# Mapping a Designed Minibinder onto the Surface of BetI

## The surface under the binder

The binder covers a face of the transcriptional regulator BetI that is greasy in the middle and charged at the edges. BetI is a repressor of the TetR family, and the construct modelled here came from Enterobacterales. The binder is a 94-residue minibinder built from three helices. Structures and binding effects alike were calculated; nothing here was measured at the bench.

Target sequence (BetI): MNTPQHIQGLREQKKRLTRQQLSNTRHRTVYSAWFDNVTIADIAAAAGVSKMTVFNYFPRKEELYFDRIDEVHQLLRQAFDRHSGLVPVAVLEALAEELMSQQHPLVRMDRRVAAFWQGVEASPSLQAYALEQFALLTQALSAMLASRLQRPAYDPLAQLIASIVLNGWRIAYGDALRLQQEQPADVVRERFLAHLERGFHAARAAAQDTPYA

Starting binder sequence: DRRRIARLVMRILNMISEIGRAIPRVKDGSGGRELRRRFERLVGDFPDFLDEAQDDDDDTDEREDRFRKLLEEFEDFFDEVEESRERYRRRRRR

A model of the two together, with the target as the first chain:
């Protein structure tokens, strides 16, 4: 009942301003760099929440985009817990097989997963954030490998093996991202899995004749 | 909750960006002009959607569901755009 004409006029003005912002987003230049041009305030307005509410949950704008990083860390941790009898590289191979049976985004390159990563490629700030997070994930995996053998987290062998596995996965994923634009899904999946296996093979070779074998 | 709504908004904006990049690659003879017109309608309706979603006072679950349904609509449209590109590529390979 308390919606005076003045308040309704302010809602209509806000609605017109929001339309103008969305129209500007449709310009070709804005499409190519949309993330870097959208503010926390814009996101808060669109979500119908205060700017402070968004900031309290997502201190960096990139965290709104990369909202599953903790889940990736947890997947790695849980794999080492479940496979206490396997050598470290085999744990990661078992995880990859489990993710494949679930058709998990980490081992899948459909159009919507591709759209996510294309958004990253279009944004310098998201690219920088992704590199930072990849380095942190590599450090975390290295620590998990070393901890399993009661070795220091900085063990160069653990770092090397973690780097090989994660970079092999990243490279397979990048190839799939390019290929999915031109090839059917089954071809993309076959190529992804072949490259992923090559990375695991390299990691097994790096572990050979070390405590990680 | 409010964290999930903000994330849904981010995903919707990303889908809008990806559709905008994909539509010019669909030929007019493959429905590209029609897809562009529908895209402009979907984007143009977004401000009205935001107004209506904000009028749901304390029911965060209903608001979240509205944003999720909108995301699904953009995702389905994106799939349609990409399928139109694939059909054109298949016909040229014949």
């Amino acid at each position: 009942m308390n919606t005076p004409q003045h308040i309704q006029g302010l809602r209509e003005q806000k609605k017109r301003l929001t339309r103008q912002q969305l129209s500007n987003t449709r310009h070709r230049t804005v499409y190519s760099a949309w993330f870097d041009n959208v503010t926390i305030a814009d996101i808060a307005a669109a979500a119908g929440v205060s700017k402070m509410t968004v900031f309290n949950y997502f201190p960096r704008k990139e965290e709104l985009y990369f909202d599953r990083i903790d889940e990736v860390h947890q997947l790695l941790r849980q794999a080492f817990d479940r496979h206490s009898g396997l050598v470290p590289v085999a744990v990661l191979e078992a995880l990859a097989e489990e993710l494949m049976s679930q058709q998990h985004p980490l081992v899948r390159m459909d159009r919507r997963v591709a759209a996510f990563w294309q958004g990253v490629e279009a944004s310098p700030s998201l690219q920088a954030y992704a590199l930072e997070q990849f380095a942190l994930l590599t450090q975390a995996l290295s620590a998990m490998l070393a901890s399993r053998l009661q070795r220091p987290a900085y063990d160069p062998l653990a770092q090397l093996i973690a780097s090989i596995v994660l970079n092999g996965w990243r490279i397979a994923y990048g190839d799939a991202l390019r290929l999915q634009q031109e090839q059917p899904a089954d071809v993309v999946r076959e190529r992804f899995l072949a490259h992923l296996e090559r990375g695991f093979h390299a990691a097994r070779a790096a572990a050979q004749d070390t405590p990680y074998a | 909750d409010r964290r999930r709504i903000a994330r849904l908004v981010m995903r919707i904006l990303n889908m809008i960006s990806e559709i905008g990049r994909a539509i010019p690659r669909v030929k007019d003879g493959s429905g590209g002009r029609e897809l562009r017109r529908r895209f402009e309608r979907l984007v143009g309706d977004f401000p009205d959607f935001l107004d209506e979603a904000q009028d749901d006072d304390d029911d965060t679950d209903e608001r979240e569901d509205r944003f999720r349904k909108l995301l699904e609509e953009f995702e389905d449209f994106f799939d349609e755009v990409e399928e139109s590109r694939e059909r054109y590529r298949r016909r040229r390979r014949r």

At the centre of the covered face, the target's W34, F35, I43, L64 and Y65 form a largely aromatic pocket, continued by A46, A47, V49, Y57 and F58. Basic residues flank it: R11, K15 and R19 on one side, R111 and R112 on another. In the starting model, helix 1 of the binder lay over the greasy centre, helix 2 ran beside L22 and K15, and helix 3 set a row of acidic residues against R111 and R112. Each design below was compared with the working design, meaning the best one found up to that point.

## Helices 1 and 2 along W34, T18 and V49

The first design carried S17N, in helix 1. It was predicted to outperform the starting binder and became the working design. S17 had hydrogen-bonded to the backbone of the target's Y31 and packed against W34; N17 kept only the W34 contact in the model. The local contacts therefore do not explain the gain, though a new salt bridge between the binder's R89 and the target's E182 may have contributed.

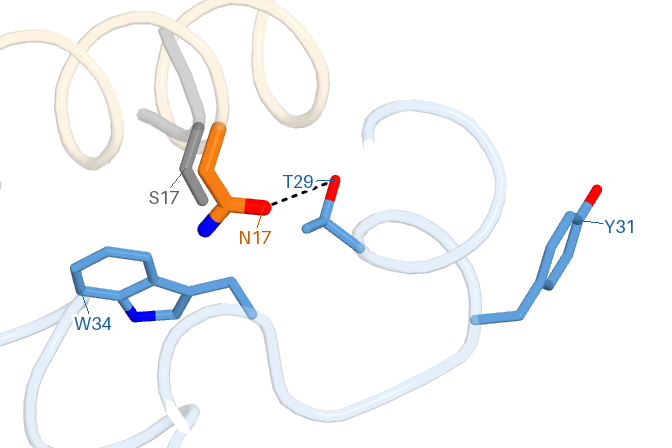
Close-up of S17N with target residues T29, Y31 and W34; the old side chain is gray, the new one orange and the target's residues blue. Only one of the repeated predictions is pictured each time, with dashes for its possible hydrogen bonds; some don't hold up in repeat predictions, and the text doesn't count them.

The next design paired N17T, at the same helix 1 position, with G44Y in helix 2. Set against the working design, the variant was predicted to bind far more weakly, and it was dropped. N17 had packed on W34, while G44 had made no steady contact with the target. The model gave no reliable placement for the variant, so its contacts cannot be read. Threonine is smaller than asparagine and tyrosine far bulkier than glycine, but the pair does not show which change did the harm.

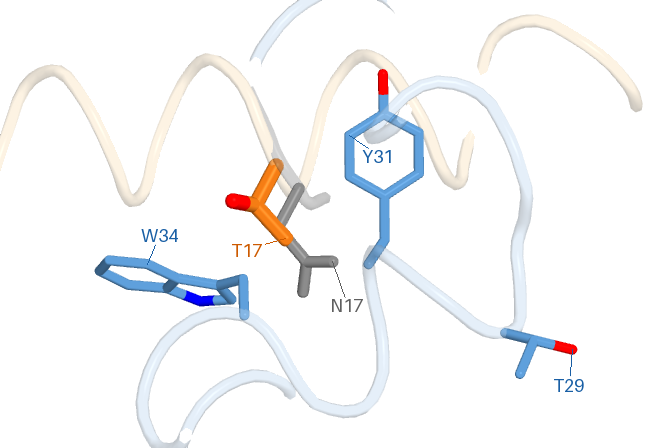
Close-up of N17T with target residues T29, Y31 and W34.

P47D changed a helix 2 residue at the basic edge of the site. In predicted binding it tied with the working design, which was kept. P47 had rested against T18 of the target; D47 made no steady contact. An acid might have been expected to pair with the basic residues nearby, but no salt bridge appeared, which suggests that this position contributed little.

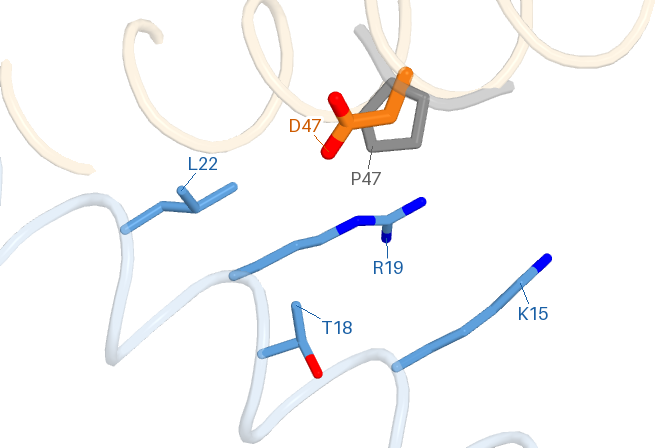
Close-up of P47D with target residues K15, T18, R19 and L22.

R2I lay near the start of helix 1. With this mutation the binder was expected to be stronger, and I2 was carried forward. R2 had packed on the target's V49; I2 held that contact and added Y57. Exchanging a charged side chain for a greasy one probably suited these hydrophobic neighbours, even though V9 lost its contact with A47 and P47 its contact with T18.

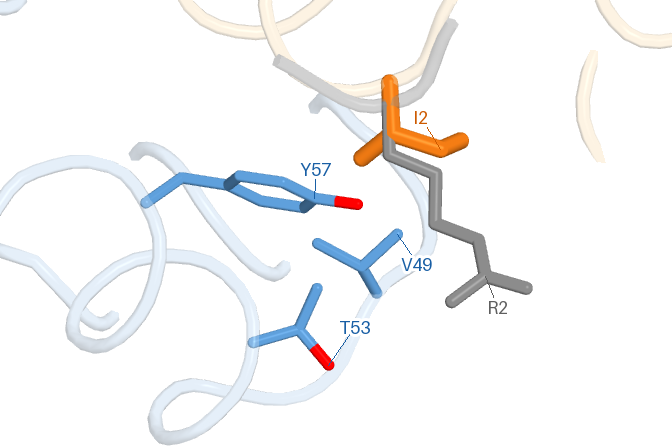
Close-up of R2I with target residues V49, T53 and Y57.

## Helix 3 against R111 and A115

F78V shortened the one aromatic side chain that helix 3 set against the target. Predicted affinity fell sharply, and F78 was retained. The phenylalanine had packed on R111 and A115, whereas the valine variant had no trustworthy pose. Valine is smaller and lacks an aromatic ring, so it probably could not fill the same space.

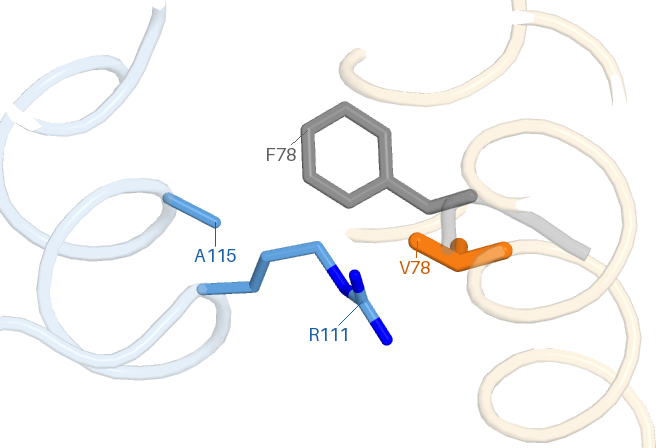
Close-up of F78V with target residues R111 and A115.

F78R placed a long, positively charged side chain at the same position. The computed ranking put it far below the working design, which again stood. The contacts of F78 with R111 and A115 could not be traced in the variant, because its placement was also unreliable. Here the likely problem was a positive charge facing the target's own arginines, on top of the loss of the aromatic ring.

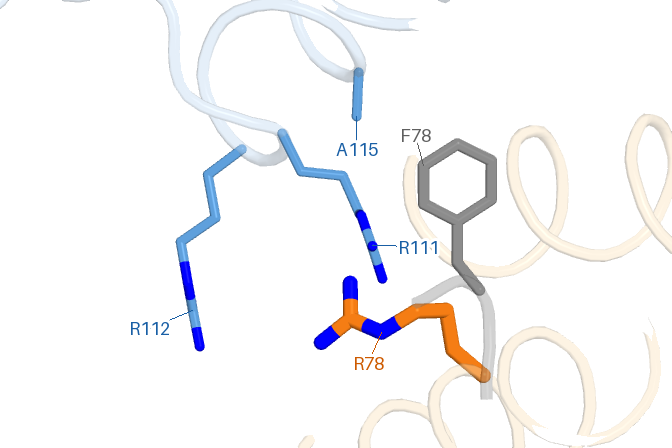
Close-up of F78R with target residues R111, R112 and A115.

## Helix 1 over the aromatic pocket and its rim

A6I/M10F altered two helix 1 positions together. The comparison favoured the variant, with tighter binding predicted, and both mutations entered the working design. A6 had only grazed I43, A47, F58 and L64; I6 packed firmly on V49, V54, Y57 and F58. F10 occupied the same pocket as M10, touching W34, F35, I43, L64 and Y65. Added greasy bulk at position 6 and an aromatic ring at position 10 both suit such surroundings, but the two effects were not separated.

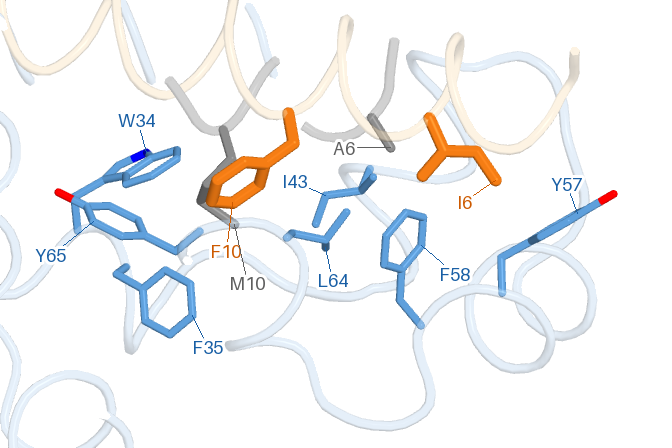
Close-up of A6I/M10F with target residues W34, F35, I43, Y57, F58, L64 and Y65.

R21K changed a residue toward the far end of helix 1. Predicted affinity held steady, and R21 stayed in place. The arginine had packed on the target's Y31, while K21 made only light contact with V30 and Y31. Both side chains are long and positively charged, which may be why the exchange mattered so little.

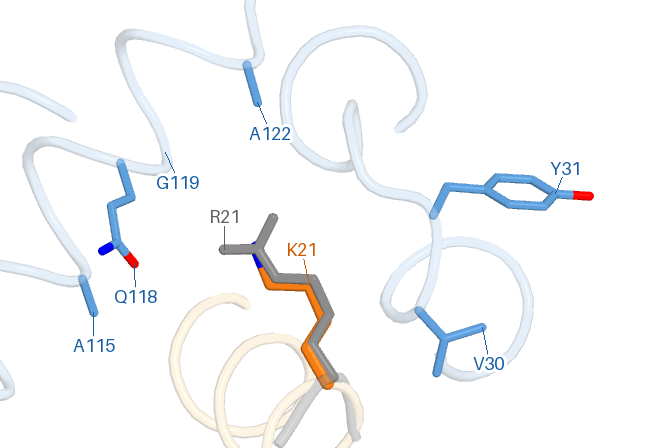
Close-up of R21K with target residues V30, Y31, A115, Q118, G119 and A122.

G20A added a single methyl group one residue earlier. The advantage was predicted to lie with the working design, so G20 was kept. Glycine had lightly touched T25 and Y31; alanine lightly touched R26 instead, and the binder's L13 lost its packing on W34. The extra bulk may have disturbed a close approach, though other contacts were gained and the model does not settle the cause.

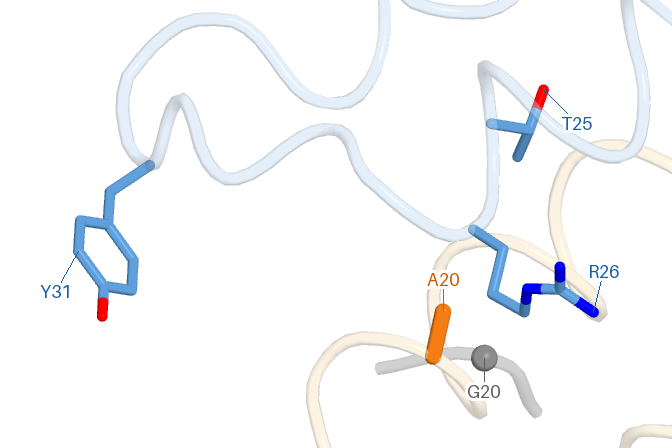
Close-up of G20A with target residues T25, R26 and Y31.

R21K/Q54K combined the earlier lysine exchange with a change in helix 2. The variant was predicted to match the working design and was not adopted. K21 had no steady contact, where R21 had packed on Y31. Q54 had formed a hydrogen bond with the target's K14; K54 packed on G48 instead. A lysine facing K14 could be expected to lose that bond, yet the pair together carried no clear predicted cost.

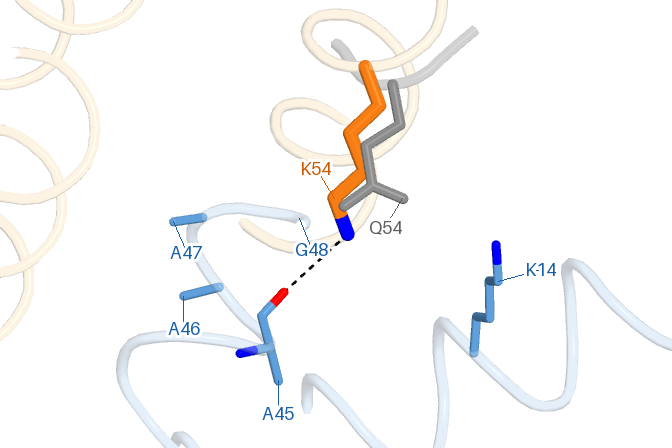
Close-up of Q54K with target residues K14, A45, A46, A47 and G48.

R7K lay in helix 1 beside an acidic residue of the target. Binding was modelled as equal to that of the working design, which remained in place. R7 had packed on F58 and D67; K7 did the same and also formed a salt bridge with D67. Preserving the positive charge probably preserved the function of the position.

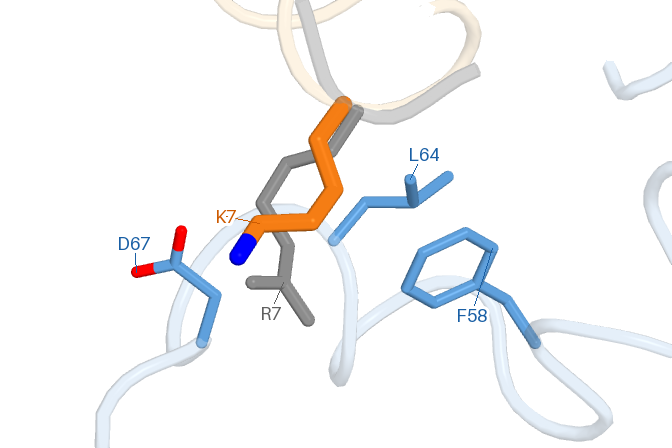
Close-up of R7K with target residues F58, L64 and D67.

R3Y/P47A joined a helix 1 mutation to one in helix 2. Neither side had a predicted advantage, and the working design was unchanged. Y3 packed on Y57 and F58 just as R3 had, while A47 gave up P47's contacts with K15 and T18. Tyrosine's ring is at home beside other aromatics, which may explain why position 3 accepted it.

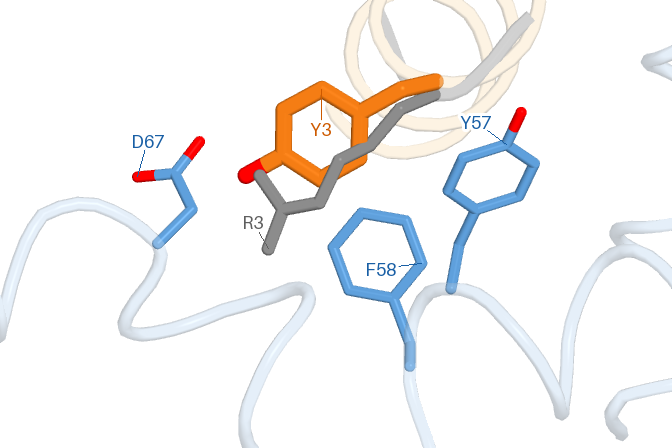
Close-up of R3Y with target residues Y57, F58 and D67.

## From W34 and Y65 out to the charged edges

N14F/R21K/P24A changed three helix 1 positions. The variant was predicted to outperform the working design, and all three mutations were carried forward. N14 had packed on W34; F14 reached both W34 and Y65. K21 packed on V30 in place of Y31, and A24 lost P24's slight touch on T25. The binder also shifted in its pose, and D51 gained a salt bridge with the target's R19. R21K had made no difference alone, so the gain probably came from N14F, P24A or the combination; an aromatic ring between W34 and Y65 is a plausible source.

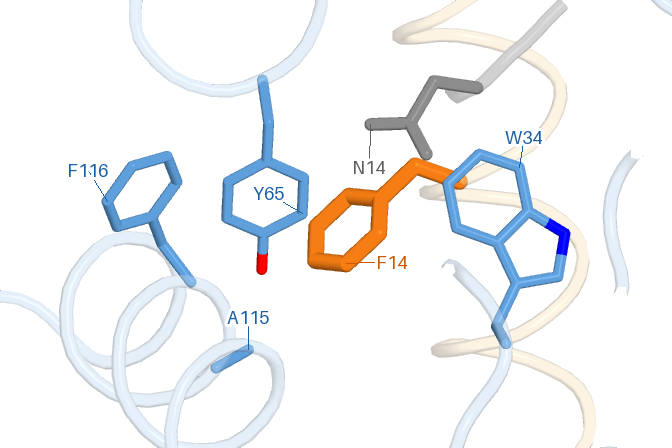
Close-up of N14F with target residues W34, Y65, A115 and F116.

L50A trimmed a greasy side chain in helix 2. Against the working design the prediction was a tie, and L50 was retained. The leucine had packed on L22 and A46, which A50 only brushed. Neighbouring F46 and P47 picked up contacts with A46 and L22 respectively, and this may have offset the lost bulk.

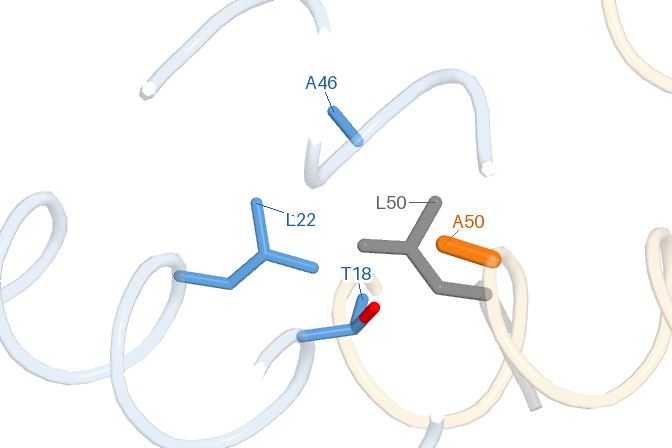
Close-up of L50A with target residues T18, L22 and A46.

L13K put a charge into helix 1 near the aromatic pocket. The binder was expected to bind just as the working design did, and L13 stayed. Leucine had packed on W34 and I43; lysine kept I43 and exchanged W34 for D42. Its long carbon chain and its charge could suit those two neighbours, respectively.

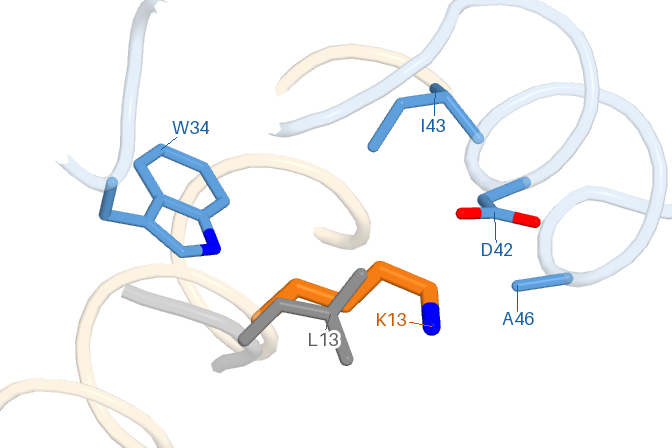
Close-up of L13K with target residues W34, D42, I43 and A46.

E83D shortened an acidic side chain in helix 3. Predicted affinity was unchanged, and E83 was kept. The glutamate had only grazed R111, while D83 formed a salt bridge with it. Both residues carry the same negative charge, which may account for the similar result.

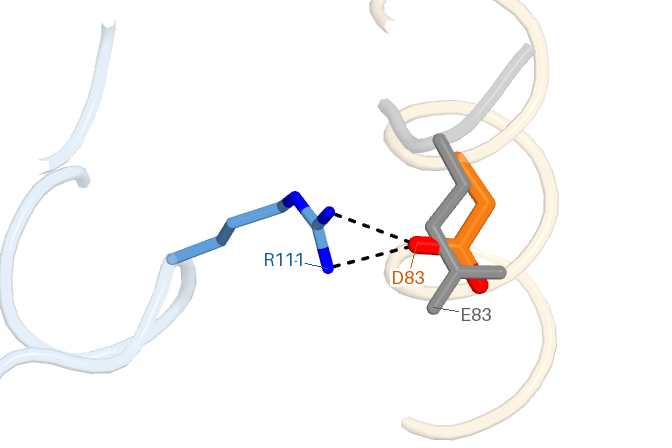
Close-up of E83D with target residue R111.

## The best design as a whole

The best design overall was the one that introduced N14F/R21K/P24A. Relative to the starting binder it carried R2I, A6I, M10F, N14F, S17N, R21K and P24A, and it was predicted to bind far better. In its model, N17 again hydrogen-bonded to the backbone of Y31 while packing on W34.

Best binder sequence: DIRRIIRLVFRILFMINEIGKAIARVKDGSGGRELRRRFERLVGDFPDFLDEAQDDDDDTDEREDRFRKLLEEFEDFFDEVEESRERYRRRRRR

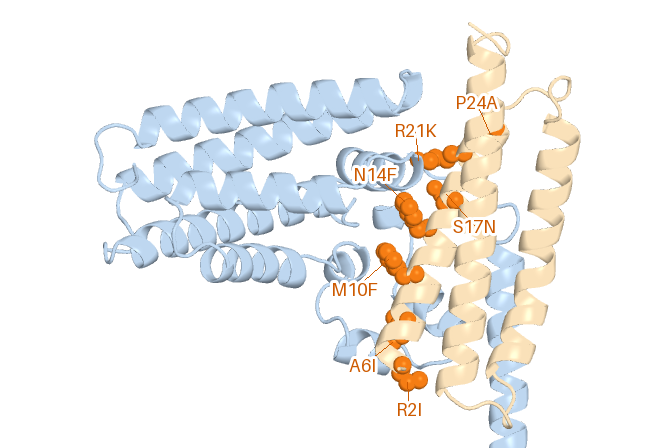
The whole final complex, with the target in pale blue, the binder in pale orange and the side chains that differ from the start as orange spheres.

## What this surface asks of a binder

The predictions favor a greasy, partly aromatic helix 1. Isoleucine at position 2 is the clearest case, since it was tested alone beside V49 and Y57. Isoleucine at 6 and phenylalanine at 10 were favored as a pair. Phenylalanine at 14 is promising beside W34 and Y65, but it was never separated from P24A. Asparagine was preferred to serine at 17; threonine there remains unresolved because it arrived with G44Y. Glycine should stay at 20.

On helix 3, position 78 calls for a large aromatic side chain: both valine and arginine were predicted to be severely damaging. The surrounding acidic residues suit R111 and R112, and aspartate served as well as glutamate at 83, although removing the charge was not tested.

Other positions appear more forgiving. Lysine can replace arginine at 7, near D67, and at 21. Positions 13, 47 and 50 tolerated the single changes tried, while R3Y and Q54K were neutral only in combination with other mutations. What the predictions advise against is losing the aromatic ring at 78, placing positive charge there, or adding bulk at 20.